User: The target is a UspA domain-containing protein from Actinomycetes: MTHADHIVVGVDGSDSSEAALRWAIAQARLTSGTITALMTWELPALYDWPMPTAEEVSQTSQNQLAKVIANATGGDDSVPVAPRVAHGHPAKALLRLAADSDASLLVVGSRGLGTFRRVLLGSVAQYCVQHATCPVVVVRR

The starting minibinder is: SPYHKFSLRNILIIIELMEKRSYRELKKLIREGVSDEELEEIMEILEKAFYKLLDYVPEEDLEKVKKKIVKVMKKLYRKVKRAVKNGVSDDD

Computed backbone of the complex, before any changes:
């Protein structure tokens, strides 16, 4: 059976990234597709007290991603949404996942809610548009 | 030199976890009877550690993160002041 669509979505807790997830769900519903929602985390190079451990940040990120997915789906499981949490630079992690999963779409938010930057693409969106080997959808909010 | 910038979500998670770890250690030190001068020095070290995070914050988020750090430091000072006066409880 041919896989219809697989969509990779970047989620960072911003309103535009949550809009991106909702857009991807609506798209996947139309195509009977699947979604992997990727959230990344990073730590400063300095690991002095009181800096948290990688495990603490990863677990908190997993909890946040689960809540965002539950909110976006509203309990509707007709569209499979797989959560993924990874350490690293968000744009590079998104591109790697999209390539490794043969994603038909990479979906990202345009930016966080900086008031003066609503017309500008964020660095993650710009990097994804420049380097993706599949179509990229940039969702504005 | 310029630092790699983190998302606002990532910064806020780090701040939340730093606050929890900071208060856990401060409670331990107060139970051990460290001096008021030593506590002040530790609070200054903590404040500097929180403000070092600004190096990883995008320019558009700086004011929001600075306000968050101020709130966290005020909360820690209030908790420490109460713990010194009244003693440490596990619920603090």
């Amino acid at each position: 059976m041919t896989h219809a669509d697989h969509i990779v979505v970047g989620v960072d807790g911003s309103d535009s990234s949550e809009a991106a997830l909702r857009w991807a769900i609506a798209q996947a519903r139309l195509t009977s597709g699947t979604i992997t929602a990727l959230m990344t985390w990073e730590l400063p190079a300095l690991y002095d007290w009181p800096m948290p451990t990688a495990e603490e940040v990863s677990q908190t990120s997993q909890n946040q991603l689960a809540k965002v997915i539950a909110n976006a789906t509203g309990g509707d499981d007709s569209v499979p949404v797989a959560p993924r949490v990874a350490h690293g630079h968000p744009a590079k992690a998104l591109l790697r996942l999209a390539a490794d999963s043969d994603a038909s779409l990479l979906v990202v938010g345009s930016r966080g809610l900086g008031t003066f930057r609503r017309v500008l693409l964020g660095s993650v969106a710009q990097y994804c548009v420049q380097h993706a080997t599949c179509p990229v959808v940039v969702v504005r909010r | 030199s310029p630092y790699h910038k983190f998302s606002l979500r990532n910064i806020l998670i780090i701040i939340e976890l730093m606050e929890k770890r900071s208060y856990r250690e401060l409670k331990k030190l107060i139970r051990e009877g460290v001096s008021d001068e030593e506590l002040e020095e530790i609070m200054e070290i903590l404040e500097k550690a929180f403000y070092k995070l600004l190096d990883y914050v995008p320019e558009e988020d700086l004011e929001k993160v600075k306000k968050k750090i101020v709130k966290v430091m005020k909360k820690l000072y209030r908790k420490v002041k109460r713990a010194v006066k009244n003693g440490v409880s596990d619920d603090d």

Where do they meet?

Reply: The binder's first two helices cover the target's loop from Glu42 to Pro52, and the first also meets the target helix spanning Glu56 to Gln64. All structures and binding effects here are predictions, not measurements.

User: What does changing binder histidine 4 to glutamate and methionine 18 to valine do?

Reply: His4 hydrogen-bonds to target Glu42; Met18 touches target Pro50 and Met51. Predicted affinity falls. Valine keeps both contacts, while glutamate sits near Glu42, suggesting charge repulsion.

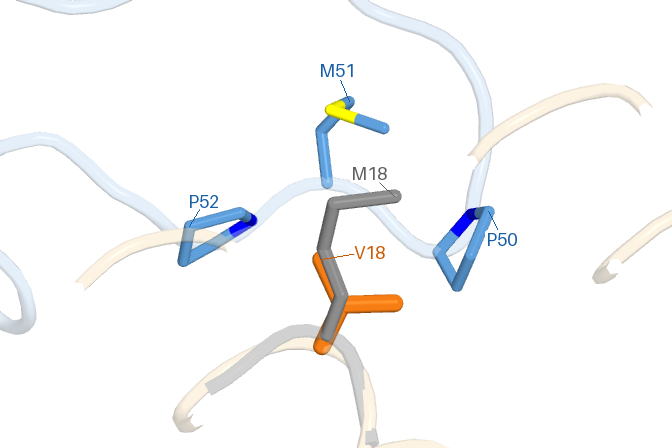
Methionine 18 (gray) to valine (orange), beside target Pro50, Met51 and Pro52 (blue). In every panel, a dashed line is a polar contact in that particular model; the text counts only contacts that most of the models share.

User: Isoleucine 13 to tyrosine and leucine 46 to isoleucine?

Reply: Ile13 meets target Thr60 and Gln64; binder Leu46 meets target Trp49 and Pro50. Predicted affinity falls sharply, with no reliable docking. Tyrosine may be too bulky.

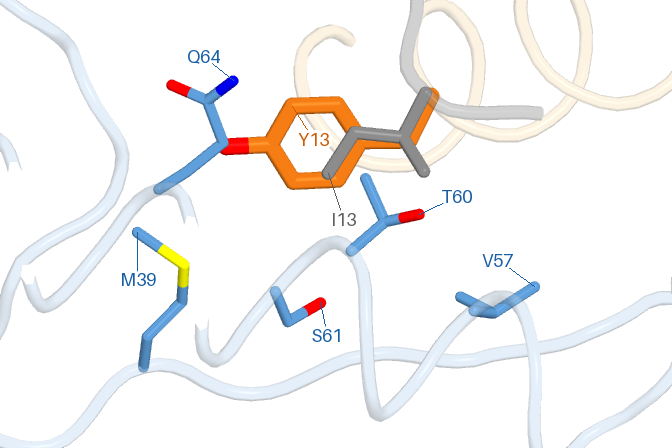
Isoleucine 13 to tyrosine, near target Thr60 and Gln64.

User: Phenylalanine 6 to methionine, glutamate 25 to glycine and alanine 49 to lysine?

Reply: They touch target Glu42 through Pro44, Trp49 and Pro50, respectively. Predicted affinity rises, making this variant the baseline that replacements build on. Met6 keeps its contacts and Gly25 nearly loses its own. Binder Lys49, Arg21 and Tyr56 gain hydrogen bonds to the target loop, which probably help.

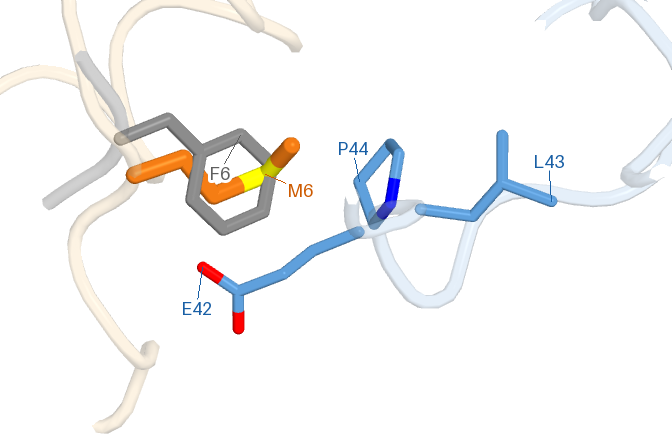
Phenylalanine 6 to methionine, near target Glu42, Leu43 and Pro44.

User: Arginine 9 to serine and leucine 17 to phenylalanine?

Reply: Arg9 hydrogen-bonds to target Asp12, Thr40 and Ser61; Leu17 nestles against target Pro52, Glu56 and Val57. Predicted affinity falls steeply, leaving placement uncertain. Lost bonds or crowding could be responsible.

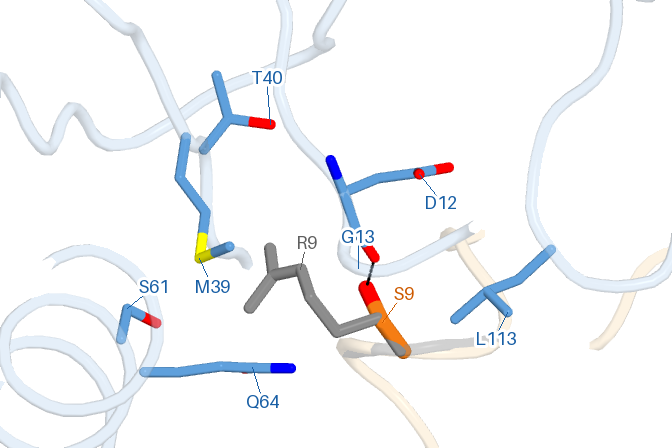
Arginine 9 to serine, near target Asp12, Thr40 and Ser61.

User: Leucine 17 to valine, leucine 53 to tyrosine and tyrosine 56 to isoleucine?

Reply: Leu17 meets the target helix, Leu53 grazes the loop, and Tyr56 bonds to target Ala45's backbone. There is a large fall in predicted affinity. No dependable structure shows why.

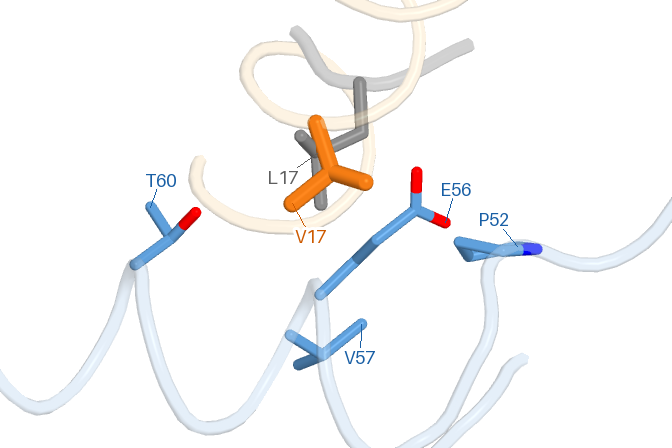
Leucine 17 to valine, near target Pro52, Glu56 and Val57.

User: Arginine 9 to glutamine and arginine 21 to phenylalanine?

Reply: Arg9 bonds around target Asp12; Arg21 bonds to the loop backbone and pairs with target Glu56. Predicted affinity falls. Gln9 bonds to target Gln64 instead, and phenylalanine loses the salt bridge and side-chain hydrogen bonds; either change might contribute.

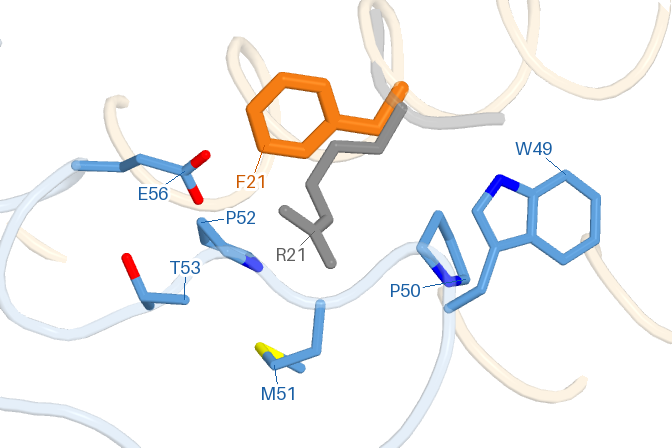
Arginine 21 to phenylalanine, near target Pro50 and Glu56.

User: Arginine 21 to serine, lysine 52 to aspartate and tyrosine 56 to tryptophan?

Reply: Arg21 pairs with target Glu56, while the others touch target Leu46. Predicted affinity holds about level, and the baseline stays. Both Leu46 contacts survive. Ser21 lacks the salt bridge, suggesting it is dispensable or compensated here.

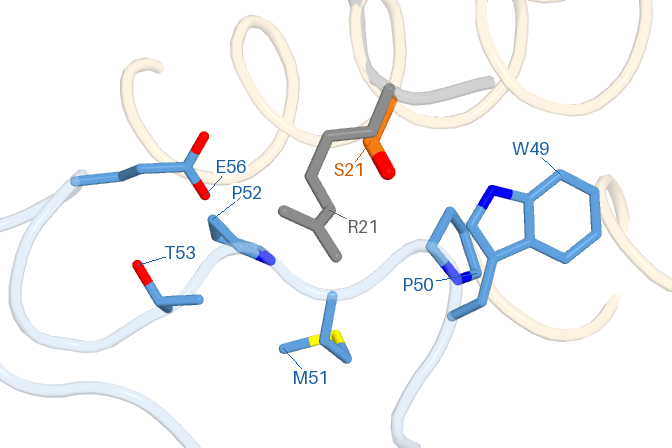
Arginine 21 to serine, near target Trp49, Pro50 and Glu56.

User: Arginine 9 to tyrosine and isoleucine 14 to tryptophan?

Reply: Arg9 lies against target Asp12 and Met39, Ile14 against target Leu43 and Pro52. Predicted affinity falls greatly, without a trustworthy arrangement. The large rings may not fit.

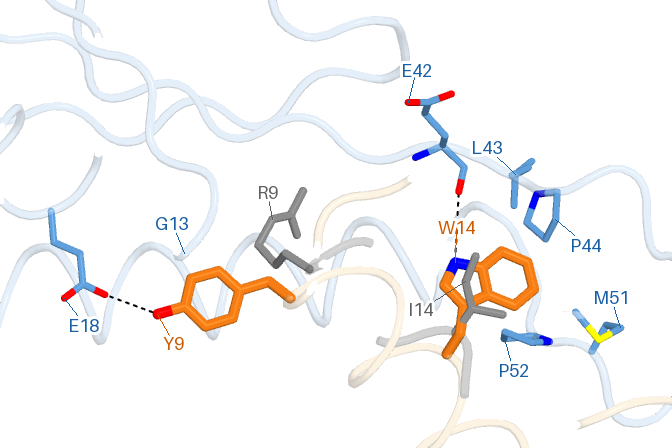
Arginine 9 to tyrosine and isoleucine 14 to tryptophan, near target Gly13, Leu43 and Pro52.

User: Asparagine 10 to arginine, lysine 49 to glutamine and leucine 53 to lysine?

Reply: Asn10 and Lys49 bond to the target backbone at Glu42 and Trp49, respectively; Leu53 skims the loop. Predicted affinity falls heavily and docking becomes uncertain, perhaps because those bonds are disrupted.

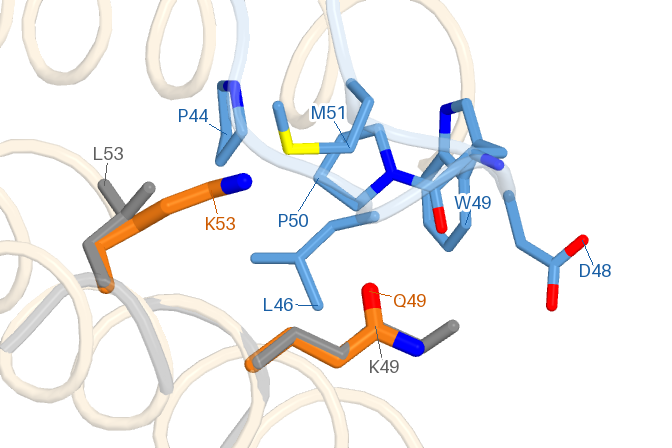
Lysine 49 to glutamine and leucine 53 to lysine, overlaid on the baseline pose near target Leu46 and Trp49.

User: Arginine 9 to threonine and asparagine 10 to threonine?

Reply: They bond to the backbone of target Asp12 and Glu42, respectively. Predicted affinity falls. Thr9 retains only its Asp12 contacts, and Thr10 still packs but loses its bond, a plausible cost.

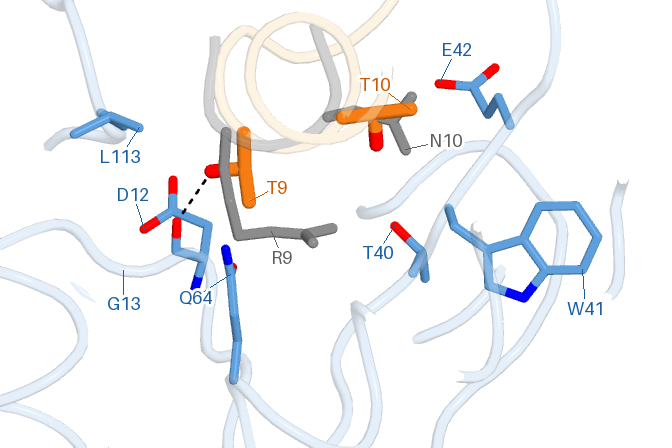
Arginine 9 and asparagine 10 to threonine, near target Asp12 and Glu42.

User: Arginine 9 to glutamate, isoleucine 42 to phenylalanine and leucine 53 to valine?

Reply: Arg9 bonds to target Asp12, Ile42 touches target Trp49, and Leu53 brushes the loop. Predicted affinity falls markedly. Glu9 meets Asp12 without hydrogen bonds, probably repelling it; Phe42 loses steady contact and Val53 stays peripheral.

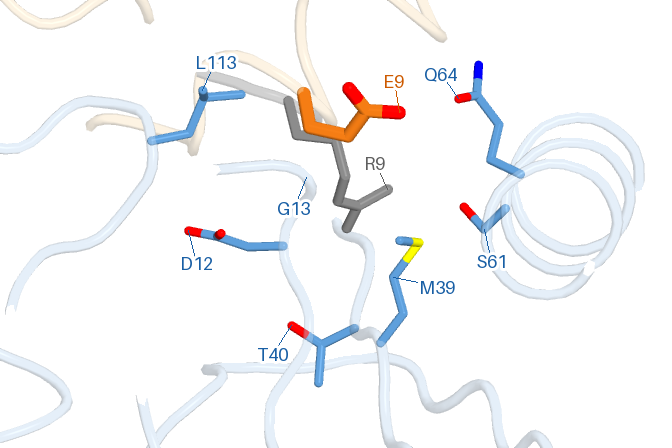
Arginine 9 to glutamate, near target Asp12 and Met39.

User: Methionine 6 to tyrosine and aspartate 55 to proline?

Reply: Met6 covers target Glu42 through Pro44; Asp55 has no lasting target contact. Predicted affinity barely moves, so the baseline stands. Tyrosine covers the same stretch, which seems to accept various large side chains.

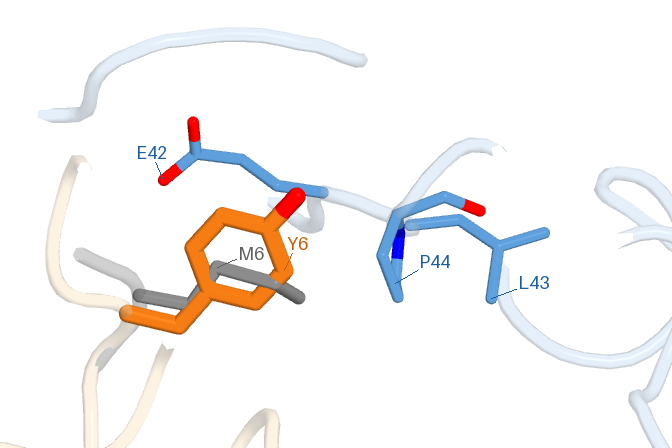
Methionine 6 to tyrosine, near target Glu42, Leu43 and Pro44.

User: Lysine 52 to tyrosine and tyrosine 56 to methionine?

Reply: Both touch target Leu46, and Tyr56 also engages target Pro44 and Ala45. Predicted affinity falls. Tyr52 preserves its contact, but Met56 keeps only Pro44, likely loosening the hold on the loop.

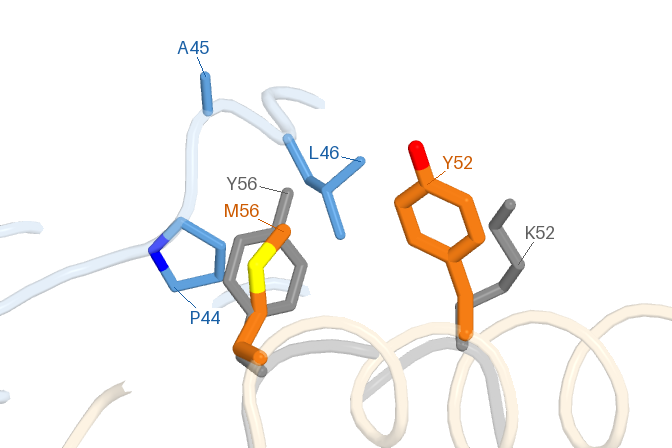
Tyrosine 56 to methionine and lysine 52 to tyrosine, near target Pro44, Ala45 and Leu46.

User: Asparagine 10 to tyrosine and arginine 21 to tryptophan?

Reply: The originals bond to opposite ends of the target loop. Predicted affinity falls sharply, and no convincing complex emerges. Bulky rings may obstruct these backbone contacts.

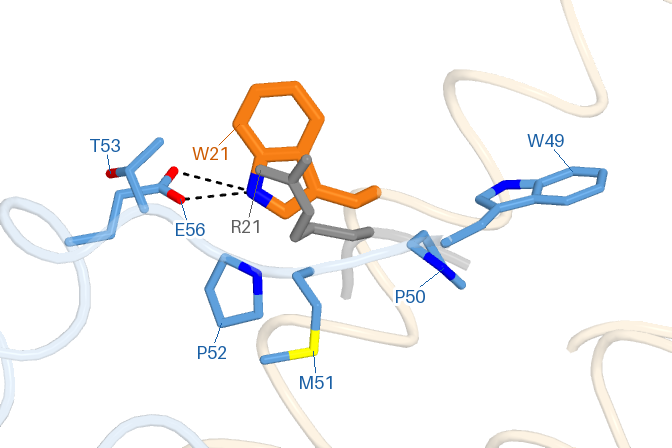
Arginine 21 to tryptophan, near target Met51 and Glu56.

User: Arginine 9 to asparagine and proline 58 to lysine?

Reply: Arg9 bonds to target Asp12, Thr40 and Ser61; Pro58 lacks steady target contact. Predicted affinity rises, giving a new baseline. Asn9 touches Asp12 and bonds to target Gln64, while Lys58 stays unengaged. Glutamine also makes that bond in a losing variant, so contacts alone don't explain the gain.

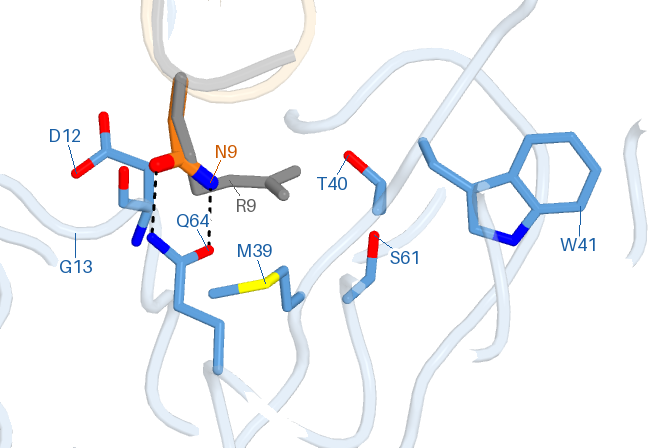
Arginine 9 to asparagine, near target Asp12 and Gln64.

User: Proline 2 to asparagine, isoleucine 42 to valine and lysine 75 to arginine?

Reply: Only Ile42 consistently meets the target, at Trp49. Predicted affinity is essentially unchanged, and the baseline remains. Valine apparently suffices, keeping that contact.

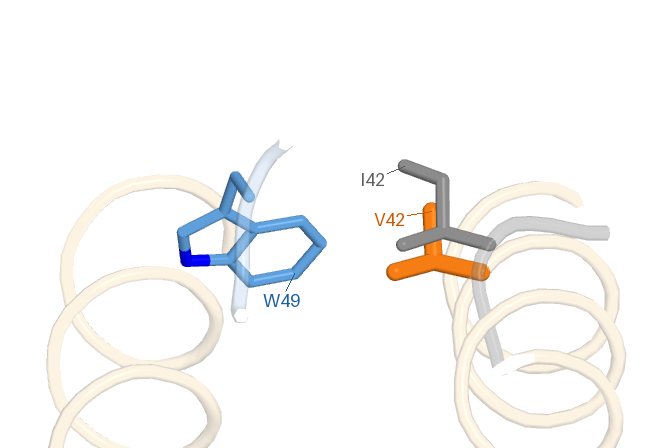
Isoleucine 42 to valine, near target Trp49.

User: Histidine 4 to aspartate, lysine 5 to isoleucine and tyrosine 56 to arginine?

Reply: His4 bonds to target Glu42 and Tyr56 to target Ala45; Lys5 has no steady partner. Predicted affinity falls far. Ile5 merely grazes Glu42, and both bonds vanish along with position 56's packing against target Leu46, probably explaining the loss.

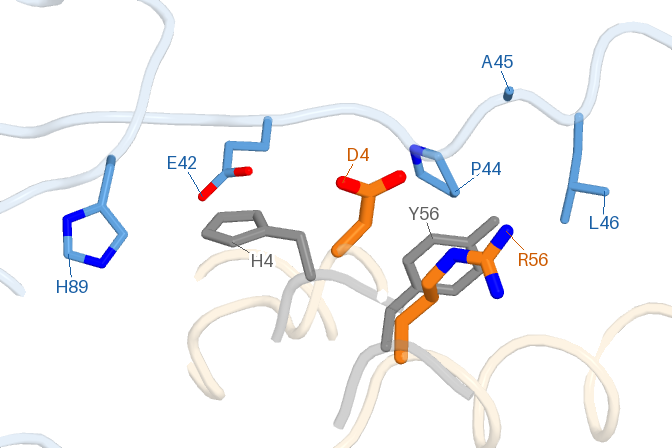
Tyrosine 56 to arginine and histidine 4 to aspartate, near target Glu42 and Ala45.

User: Proline 2 to asparagine, glycine 25 to phenylalanine and lysine 49 to glutamine?

Reply: Pro2 is unengaged, Gly25 brushes target Trp49, and Lys49 bonds to that tryptophan's backbone. Predicted affinity falls. Phe25 gains packing there, but binder Gln49 and Arg21 lose hydrogen bonds to the loop, which may matter more.

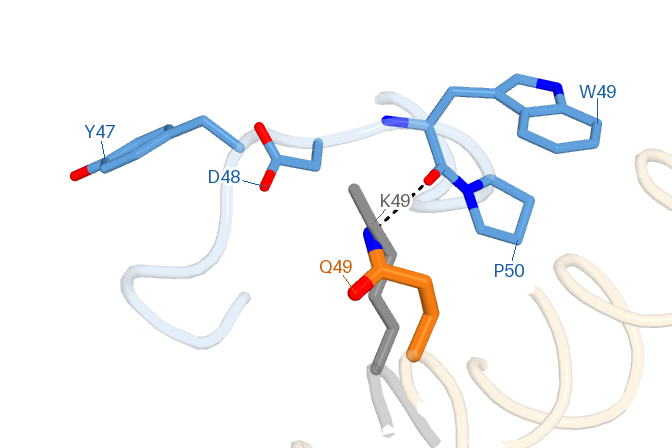
Lysine 49 to glutamine, near target Trp49 and Pro50.

User: Glycine 25 to lysine and lysine 64 to isoleucine?

Reply: Gly25 scarcely reaches target Trp49, and Lys64 has no stable target contact. Predicted affinity rises, and both replacements are kept. Lys25 rests against Trp49, plausibly helping through its long hydrocarbon stem, although Ile64, grazing target Gly114, could contribute.

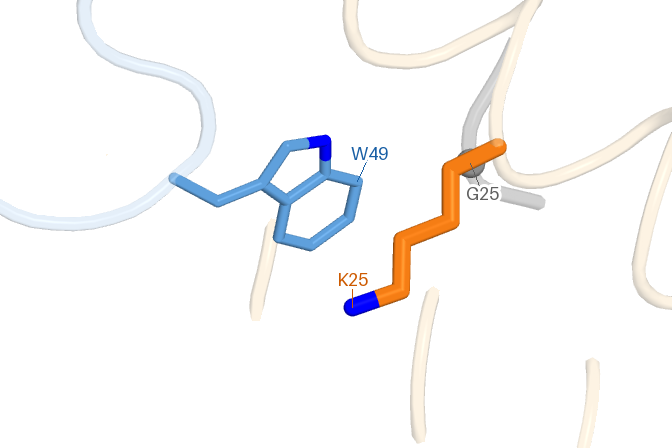
Glycine 25 to lysine, near target Trp49.

User: Which design leads overall?

Reply: This last variant, with predicted affinity far above the start: SPYHKMSLNNILIIIELMEKRSYRKLKKLIREGVSDEELEEIMEILEKKFYKLLDYVKEEDLEIVKKKIVKVMKKLYRKVKRAVKNGVSDDD

It carries Met6, Asn9, Lys25, Lys49, Lys58 and Ile64.

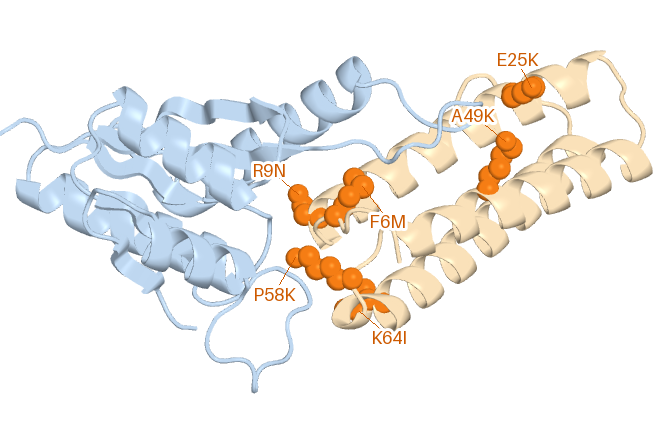
The final complex, with target pale blue, binder pale orange and changed side chains as orange spheres.

User: What does this target want from a binder?

Reply: The predictions favor medium-sized hydrophobic side chains at binder Ile13, Ile14, Leu17 and Met18, a large one at position 6, and an aromatic at 56 against target Pro44 and Leu46. Around these, they favor hydrogen bonds to the target loop's backbone from binder Asn10, Lys49 and the more replaceable Arg21, with Asn9 beside target Gln64 and Lys25 on target Trp49.

They disfavor acidic residues at binder positions 4 and 9, which face target acids, and aromatic rings at 9, 10, 13, 14, 17 and 21. Because every variant combines replacements, each single-position preference remains an inference.